Reshaping a minibinder against CysO-cysteine peptidase

The target, CysO-cysteine peptidase from Actinomycetota: MLRIDRSIYDQIVAHARRDHPDEACGVVAGPEGSDRPERFVEMINAERSPTFYRFDSLEQLKVWREMDDNDEEPVVIYHSHTATEAYPSRTDISYASEPGAHYVLVSTRDSDTVEFRSYRIVDGEVTEEPVQVTGGDRGGQ

The starting binder, 82 residues long: FEELIKKLKELLEAQPENPGKESEIARVLVKFLRKIKEKFSSGDESVDEMYERLIEILEKYEDLQAIAEYVKEFYKEVKENQ

Here is the predicted structure of the unmutated complex.
């Protein structure tokens, strides 16, 4: 199950919609071992493509280095599809190298509908998981 | 150090067969940069050789030139801030 704060959920969806018709991508960092997506990191789609995404190599190095400095890991890796369903393509599966991450897809094919789905991708095997959007903390305790 | 060099070369040379390895390259480079910083702080004179070998590898790949420049600035900053 992916548990994700509404503010982060909204940022992912907003990024996907803003970049349409190109695929958007990024990461949500969280403390190592926490399974808590906490820090939204919008990233550049180096492909600038409606059918594929790839992180810019320098940006990826900087982001992964920052996570390492903060004892964080990529909890969510997300990208968007602009003409197809929110399901990882064969290429997306082959590029999935973070088996501990939640792979989130947002489809922008229908501007009236939010298609937001989460997957585990481990050794080429894809398993969909439920998404629970939390309304945020109730008072900071 | 030699293990990190070997791993980096393996990832870069096998790129066509293993397209999902970009995250692994990033992780190896992060470890490289951390080790350079540690060796410099401890006064280990081998750090210059470690840096030069990393740059030599990165400069062979046209799509890694921006990373090579980033590593050069990183090393300059490590020397200036120590």
């Amino acid at each position: 199950m992916l548990r994700i704060d509404r503010s982060i959920y909204d940022q992912i969806v907003a990024h996907a919609r803003r970049d349409h018709p190109d695929e958007a991508c990024g990461v949500v960092a969280g403390p190592e071992g926490s399974d808590r997506p906490e820090r939204f990191v919008e990233m550049i789609n180096a492909e600038r493509s409606p059918t594929f995404y790839r992180f810019d190599s320098l940006e990826q190095l900087k982001v992964w280095r920052e996570m390492d400095d903060n004892d964080e890991e990529p909890v969510v890796i997300y990208h968007s599809h602009t003409a197809t369903e929110a399901y990882p393509s064969r290429t997306d599966i082959s590029y999935a190298s973070e088996p501990g991450a939640h792979y989130v897809l947002v489809s922008t094919r229908d501007s009236d509908t939010v298609e937001f789905r989460s997957y585990r991708i481990v050794d080429g095997e894809v398993t969909e998981e439920p998404v629970q959007v939390t309304g945020g903390d109730r008072g900071g305790q | 150090f030699e293990e990190l060099i070997k791993k980096l070369k393996e990832l870069l040379e096998a790129q066509p067969e293993n397209p999902g390895k970009e995250s692994e390259i990033a992780r190896v480079l992060v470890k490289f940069l951390r080790k350079i910083k540690e060796k410099f702080s401890s006064g280990d004179e081998s750090v210059d050789e470690m840096y030069e070998r990393l740059i030599e590898i990165l400069e062979k790949y046209e799509d890694l030139q921006a990373i090579a420049e980033y590593v050069k600035e990183f090393y300059k900053e490590v020397k200036e801030n120590q």

The target's site joined a nonpolar patch (Leu58, Leu61, Trp64) to polar neighbours, including Arg54, Asp56, Arg65, Asp68 and the stretch from Ser94 to Glu98. The binder met it with its second and fourth helices. All structures and outcomes here were computed, and none was tested experimentally.

Introduced into the starting binder, aspartate in place of Phe74 produced no net change in predicted binding. The ring had rested against the target's Arg65, and the acid formed a salt bridge with it, apparently a fair exchange. The replacement was not kept.

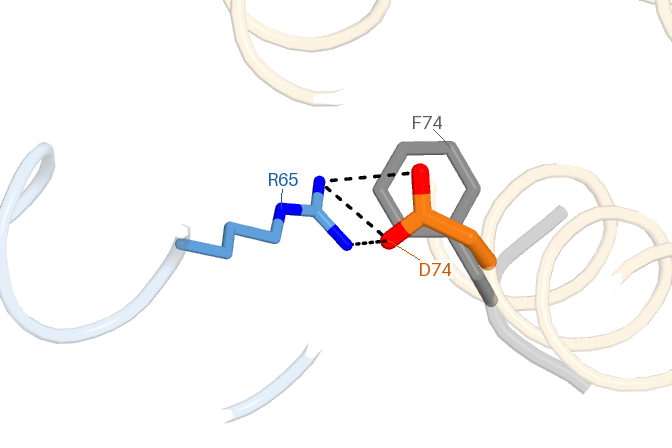
Aspartate in place of Phe74 beside Arg65, with the old side chain gray, the new one orange and the target's residues blue. Only one of the repeated predictions is pictured each time, with dashes for its possible hydrogen bonds; the text follows the consensus of the predictions, so the two can differ.

Given aspartate in place of Tyr70, the variant was expected to fall short of the starting binder. Tyrosine had touched the target's Leu58, Leu61 and Lys62 and hydrogen-bonded to Arg65. Aspartate made a salt bridge with Arg65 but lost Leu61, suggesting that charge could not make up for the ring's reach.

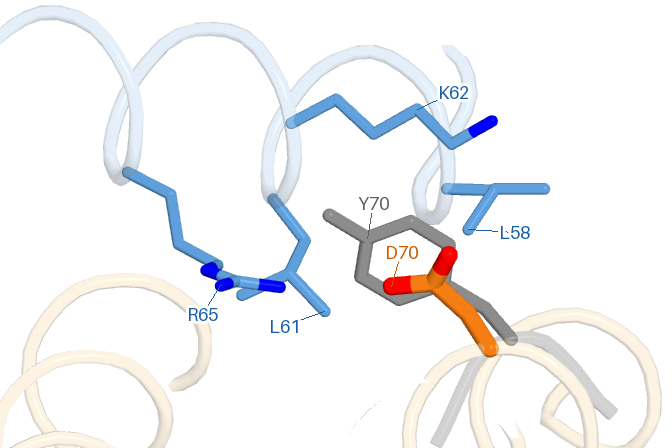
Aspartate in place of Tyr70, with the target's Leu58, Leu61, Lys62 and Arg65.

With tyrosine in place of Arg27, isoleucine in place of Leu29 and arginine in place of Lys37, the binder was a looser predicted partner. Tyr27 traded a salt bridge to the target's Glu98 for a hydrogen bond and packing, while Ile29 still touched Leu61. Arg37 brought positive charge near the target's Arg65. Either electrostatic change could have hurt.

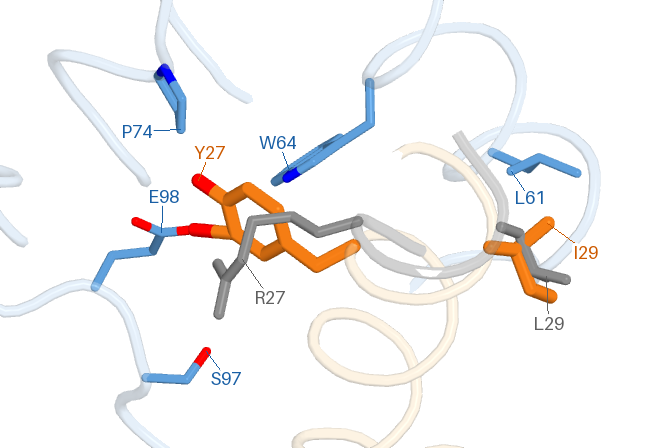
Tyrosine in place of Arg27 and isoleucine in place of Leu29, with the target's Leu61, Trp64, Pro74, Ser97 and Glu98.

The next step put valine in place of both Ser23 and Arg27, and histidine in place of Tyr70, and the modelled interaction suffered. The valines gave up hydrogen bonds to the target's Gln60 and Glu98 and the Glu98 salt bridge. His70 kept the bond to Arg65 but, like aspartate, missed Leu61.

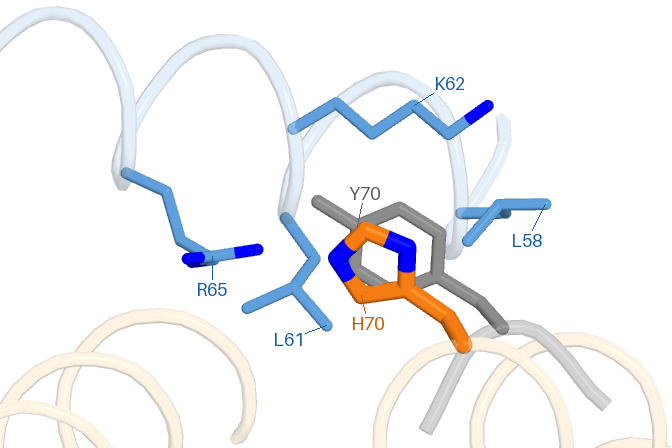
Histidine in place of Tyr70, with the target's Leu58, Leu61, Lys62 and Arg65.

What isoleucine in place of Ala26 did to predicted binding was improve it. Alanine had touched only the target's Gln60, whereas isoleucine also reached Leu61 and Trp64, probably filling spare room against the nonpolar patch. This became the best design so far.

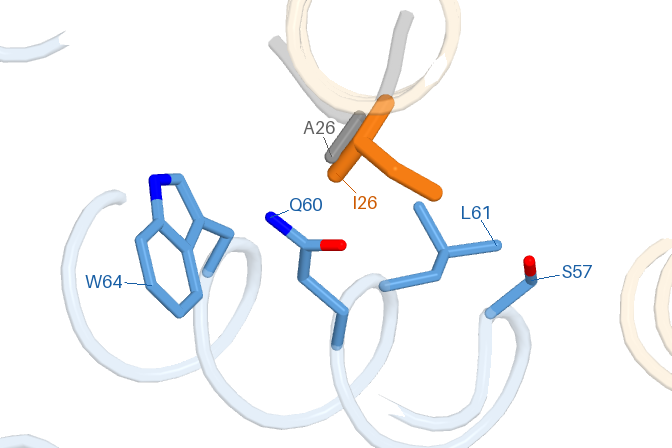
Isoleucine in place of Ala26, with the target's Ser57, Gln60, Leu61 and Trp64.

Carrying serine in place of Gly20, threonine in place of Ser23 and isoleucine in place of Met50, the binder was predicted to attach about as firmly as the best design so far. Ser20 settled against the target's Tyr95, but the binder's Pro19 left Ser94. Position 23 switched its hydrogen bond from the target's Ser97 to Gln60, and position 50 stayed clear of the interface. None was carried forward.

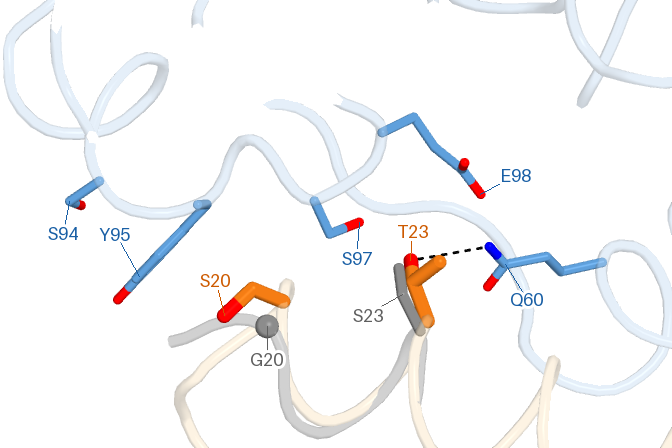
Threonine in place of Ser23 and serine in place of Gly20, with the target's Gln60, Ser94, Tyr95, Ser97 and Glu98.

Introduced together, proline in place of Phe1, serine in place of Gly20 and arginine in place of Ala66 produced a gain in computed binding. Where alanine had grazed the target's Leu58, arginine lay against it and formed a salt bridge with Asp56. Pro1 made no lasting contact and Ser20 only brushed the target. Arg66 was the most visible change, though its share was not isolated. All three entered the best design so far.

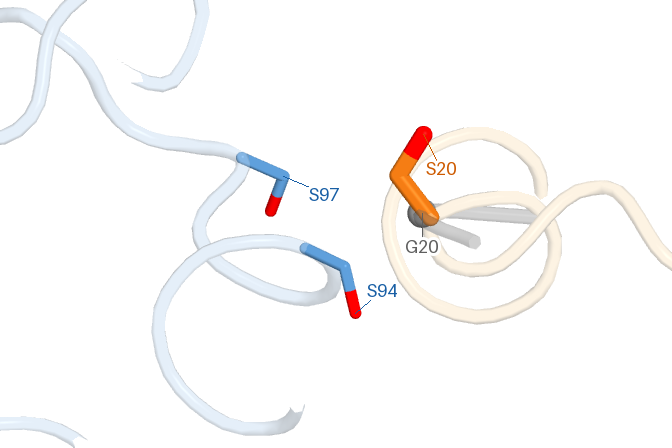
Serine in place of Gly20, with the target's Ser94 and Ser97.

Given serine in place of Glu22, methionine in place of Ile26 and lysine in place of Arg66, the variant was expected to fall far short of the best design so far. Met26 kept isoleucine's partners, but Ser22 lost a salt bridge to the target's Arg54, and Lys66 held Asp56 without Leu58. The binder also shifted, taking its Pro19 off the target's Ser94 and Tyr95, so the damage may have been collective.

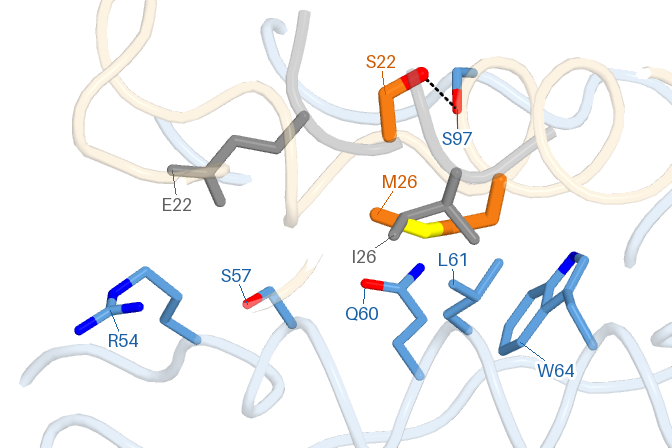
Methionine in place of Ile26 and serine in place of Glu22, with the target's Arg54, Ser57, Gln60, Leu61, Trp64 and Ser97.

With isoleucine alone in place of Glu22, the binder was an essentially unchanged partner in the predictions. Packing on the target's Ser57 replaced the Arg54 salt bridge, which therefore seemed dispensable. Glu22 stayed.

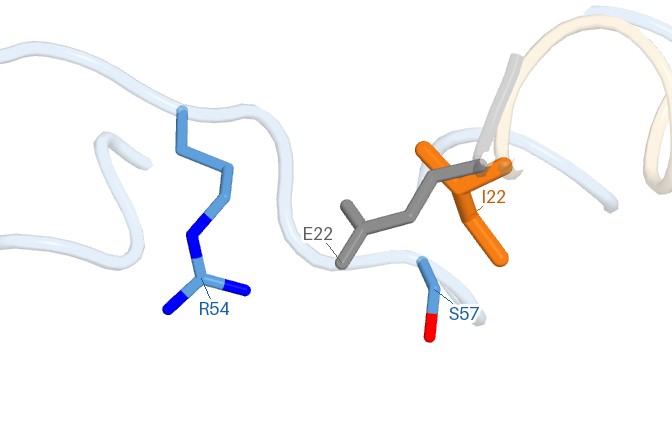
Isoleucine in place of Glu22, with the target's Arg54 and Ser57.

With aspartate in place of Glu22, threonine in place of Arg34 and lysine in place of Arg66, the modelled interaction suffered badly. Asp22 and Lys66 had no stable partners, and Thr34 offered the target's Asp68 a hydrogen bond instead of a salt bridge. The binder's Lys21 approached the like-charged Arg54, while its Pro19 lost Ser94 and Tyr95 and its Ile26 lost Trp64. Shortening several charged side chains together may have unsettled the fit.

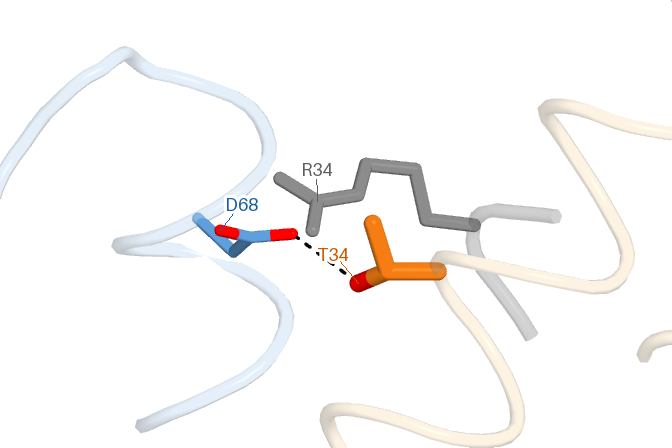
Threonine in place of Arg34, with the target's Asp68.

What threonine in place of Ser23, proline in place of Glu24 and lysine in place of Arg27 did to predicted binding was improve it. Thr23 kept a hydrogen bond to the target's Gln60 and added packing on Trp64 and Glu98. Pro24 met the target's Ser97, where glutamate had made no steady contact, and Lys27 preserved the Glu98 salt bridge. Closer packing plausibly outweighed the hydrogen bonds lost to Ser97. The trio joined the best design so far.

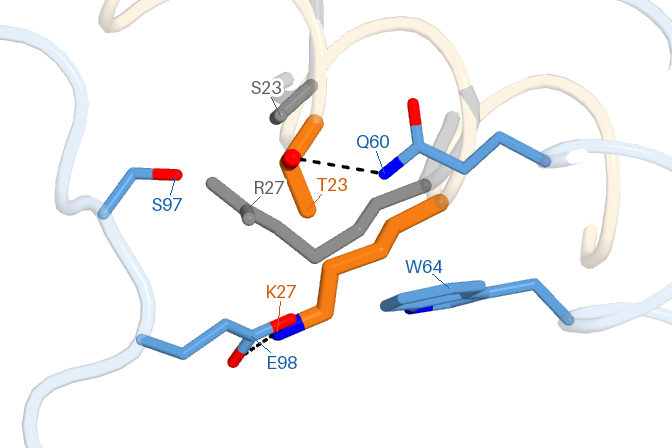
Threonine in place of Ser23 and lysine in place of Arg27, with the target's Gln60, Trp64, Ser97 and Glu98.

Carrying arginine in place of Lys27, leucine in place of Arg66 and phenylalanine in place of Ile67, the binder was predicted to attach less firmly. Positions 27 and 67 kept their partners, but salt bridges from position 66 to the target's Asp56 and from Glu22 to its Arg54 disappeared. The bulkier Phe67 may have fitted poorly, though the contacts did not single out a cause.

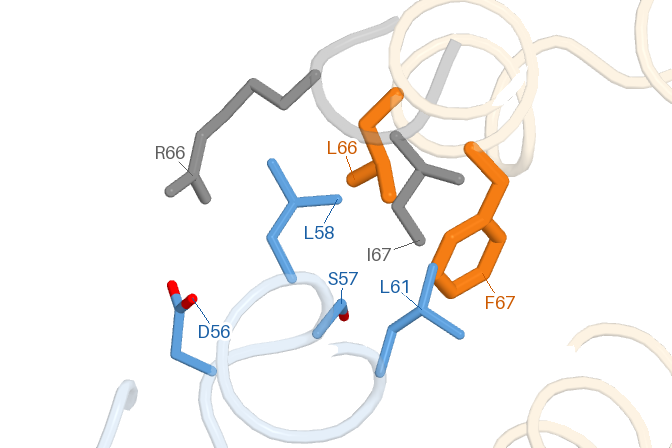
Phenylalanine in place of Ile67 and leucine in place of Arg66, with the target's Asp56, Ser57, Leu58 and Leu61.

Introduced into the best design so far, isoleucine in place of Arg66 produced no net change in computed binding. It kept contact with the target's Leu58 without the Asp56 salt bridge, suggesting that the bridge was not essential. It was not adopted.

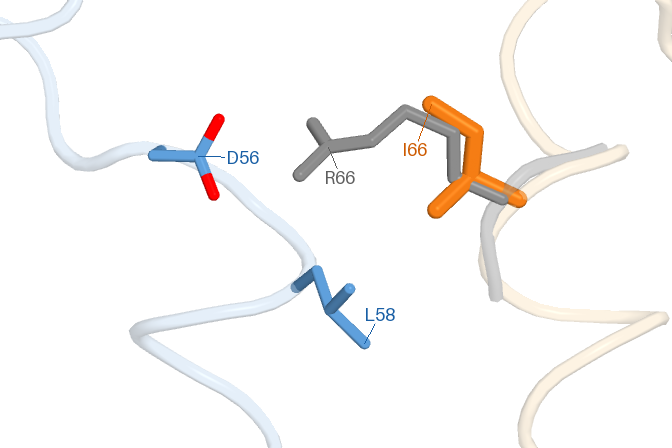
Isoleucine in place of Arg66, with the target's Asp56 and Leu58.

Given aspartate in place of Ser20 and serine in place of both Pro24 and Phe74, the variant was expected to bind less well than the best design so far. Asp20 hardly met the target, Ser24 lost its Ser97, and Ser74 swapped packing on its Arg65 for a hydrogen bond. The binder's Thr23 also came off Trp64 and Glu98, so thinner packing was a plausible cause.

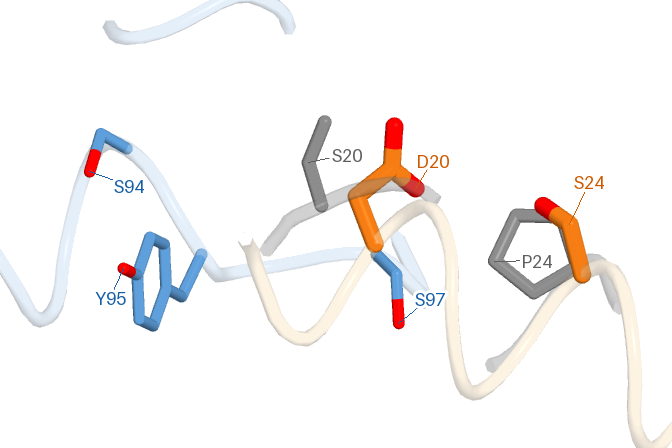
Aspartate in place of Ser20 and serine in place of Pro24, with the target's Ser94, Tyr95 and Ser97.

With only lysine in place of Arg66, the binder remained a comparable predicted partner. Lysine missed the target's Asp56 and just skimmed Leu58, so this replacement alone seemed unlikely to explain the earlier large losses that included it. Arg66 stayed.

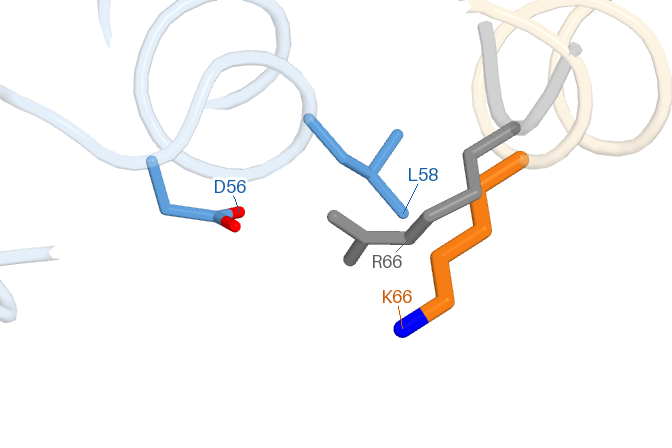
Lysine in place of Arg66, with the target's Asp56 and Leu58.

With glutamate in place of Ile67, the modelled interaction suffered. Isoleucine had nestled against the target's Ser57, Leu58 and Leu61. Glutamate hydrogen-bonded to Ser57 but lost Leu58, and the binder's Ile26 slipped off Trp64. A charge was probably ill suited to this nonpolar spot.

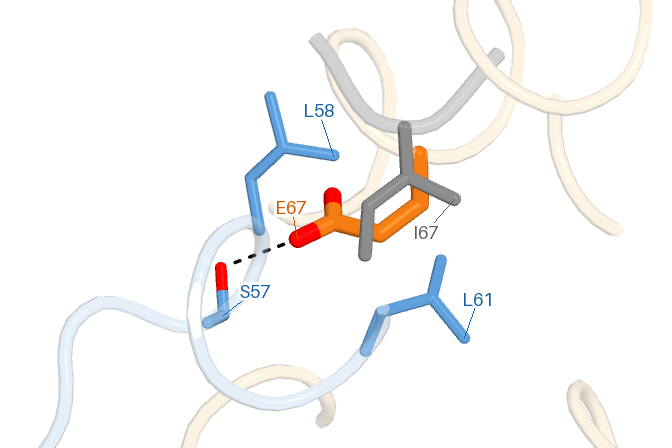
Glutamate in place of Ile67, with the target's Ser57, Leu58 and Leu61.

The best design overall carried Pro1, Ser20, Thr23, Pro24, Ile26, Lys27 and Arg66, and was predicted to bind far better than the start, with a confidently modelled interface.

Its sequence: PEELIKKLKELLEAQPENPSKETPIIKVLVKFLRKIKEKFSSGDESVDEMYERLIEILEKYEDLQRIAEYVKEFYKEVKENQ

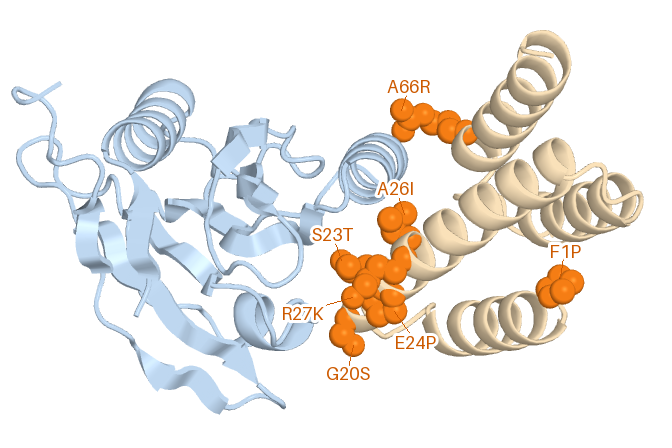
The final complex, with the target pale blue, the binder pale orange and the side chains that differ from the start as orange spheres.

The predictions favored covering the target's Leu58, Leu61 and Trp64 with substantial uncharged side chains: isoleucine at binder positions 26 and 67 and tyrosine at 70, alongside an unvaried Val30. Ile26 was the only improvement traced to a single replacement. Around this core they favored, as groups, threonine at 23 and proline at 24 near the target's Gln60 and Ser97, and positive side chains at 27 and 34 facing its Glu98 and Asp68. Binder positions 22, 66 and 74 each tolerated a swap between charged and nonpolar side chains. The predictions argued against acids at 67 or 70, against shortening several charged contacts at once and, less certainly, against placing positive charge beside the target's Arg54 or Arg65.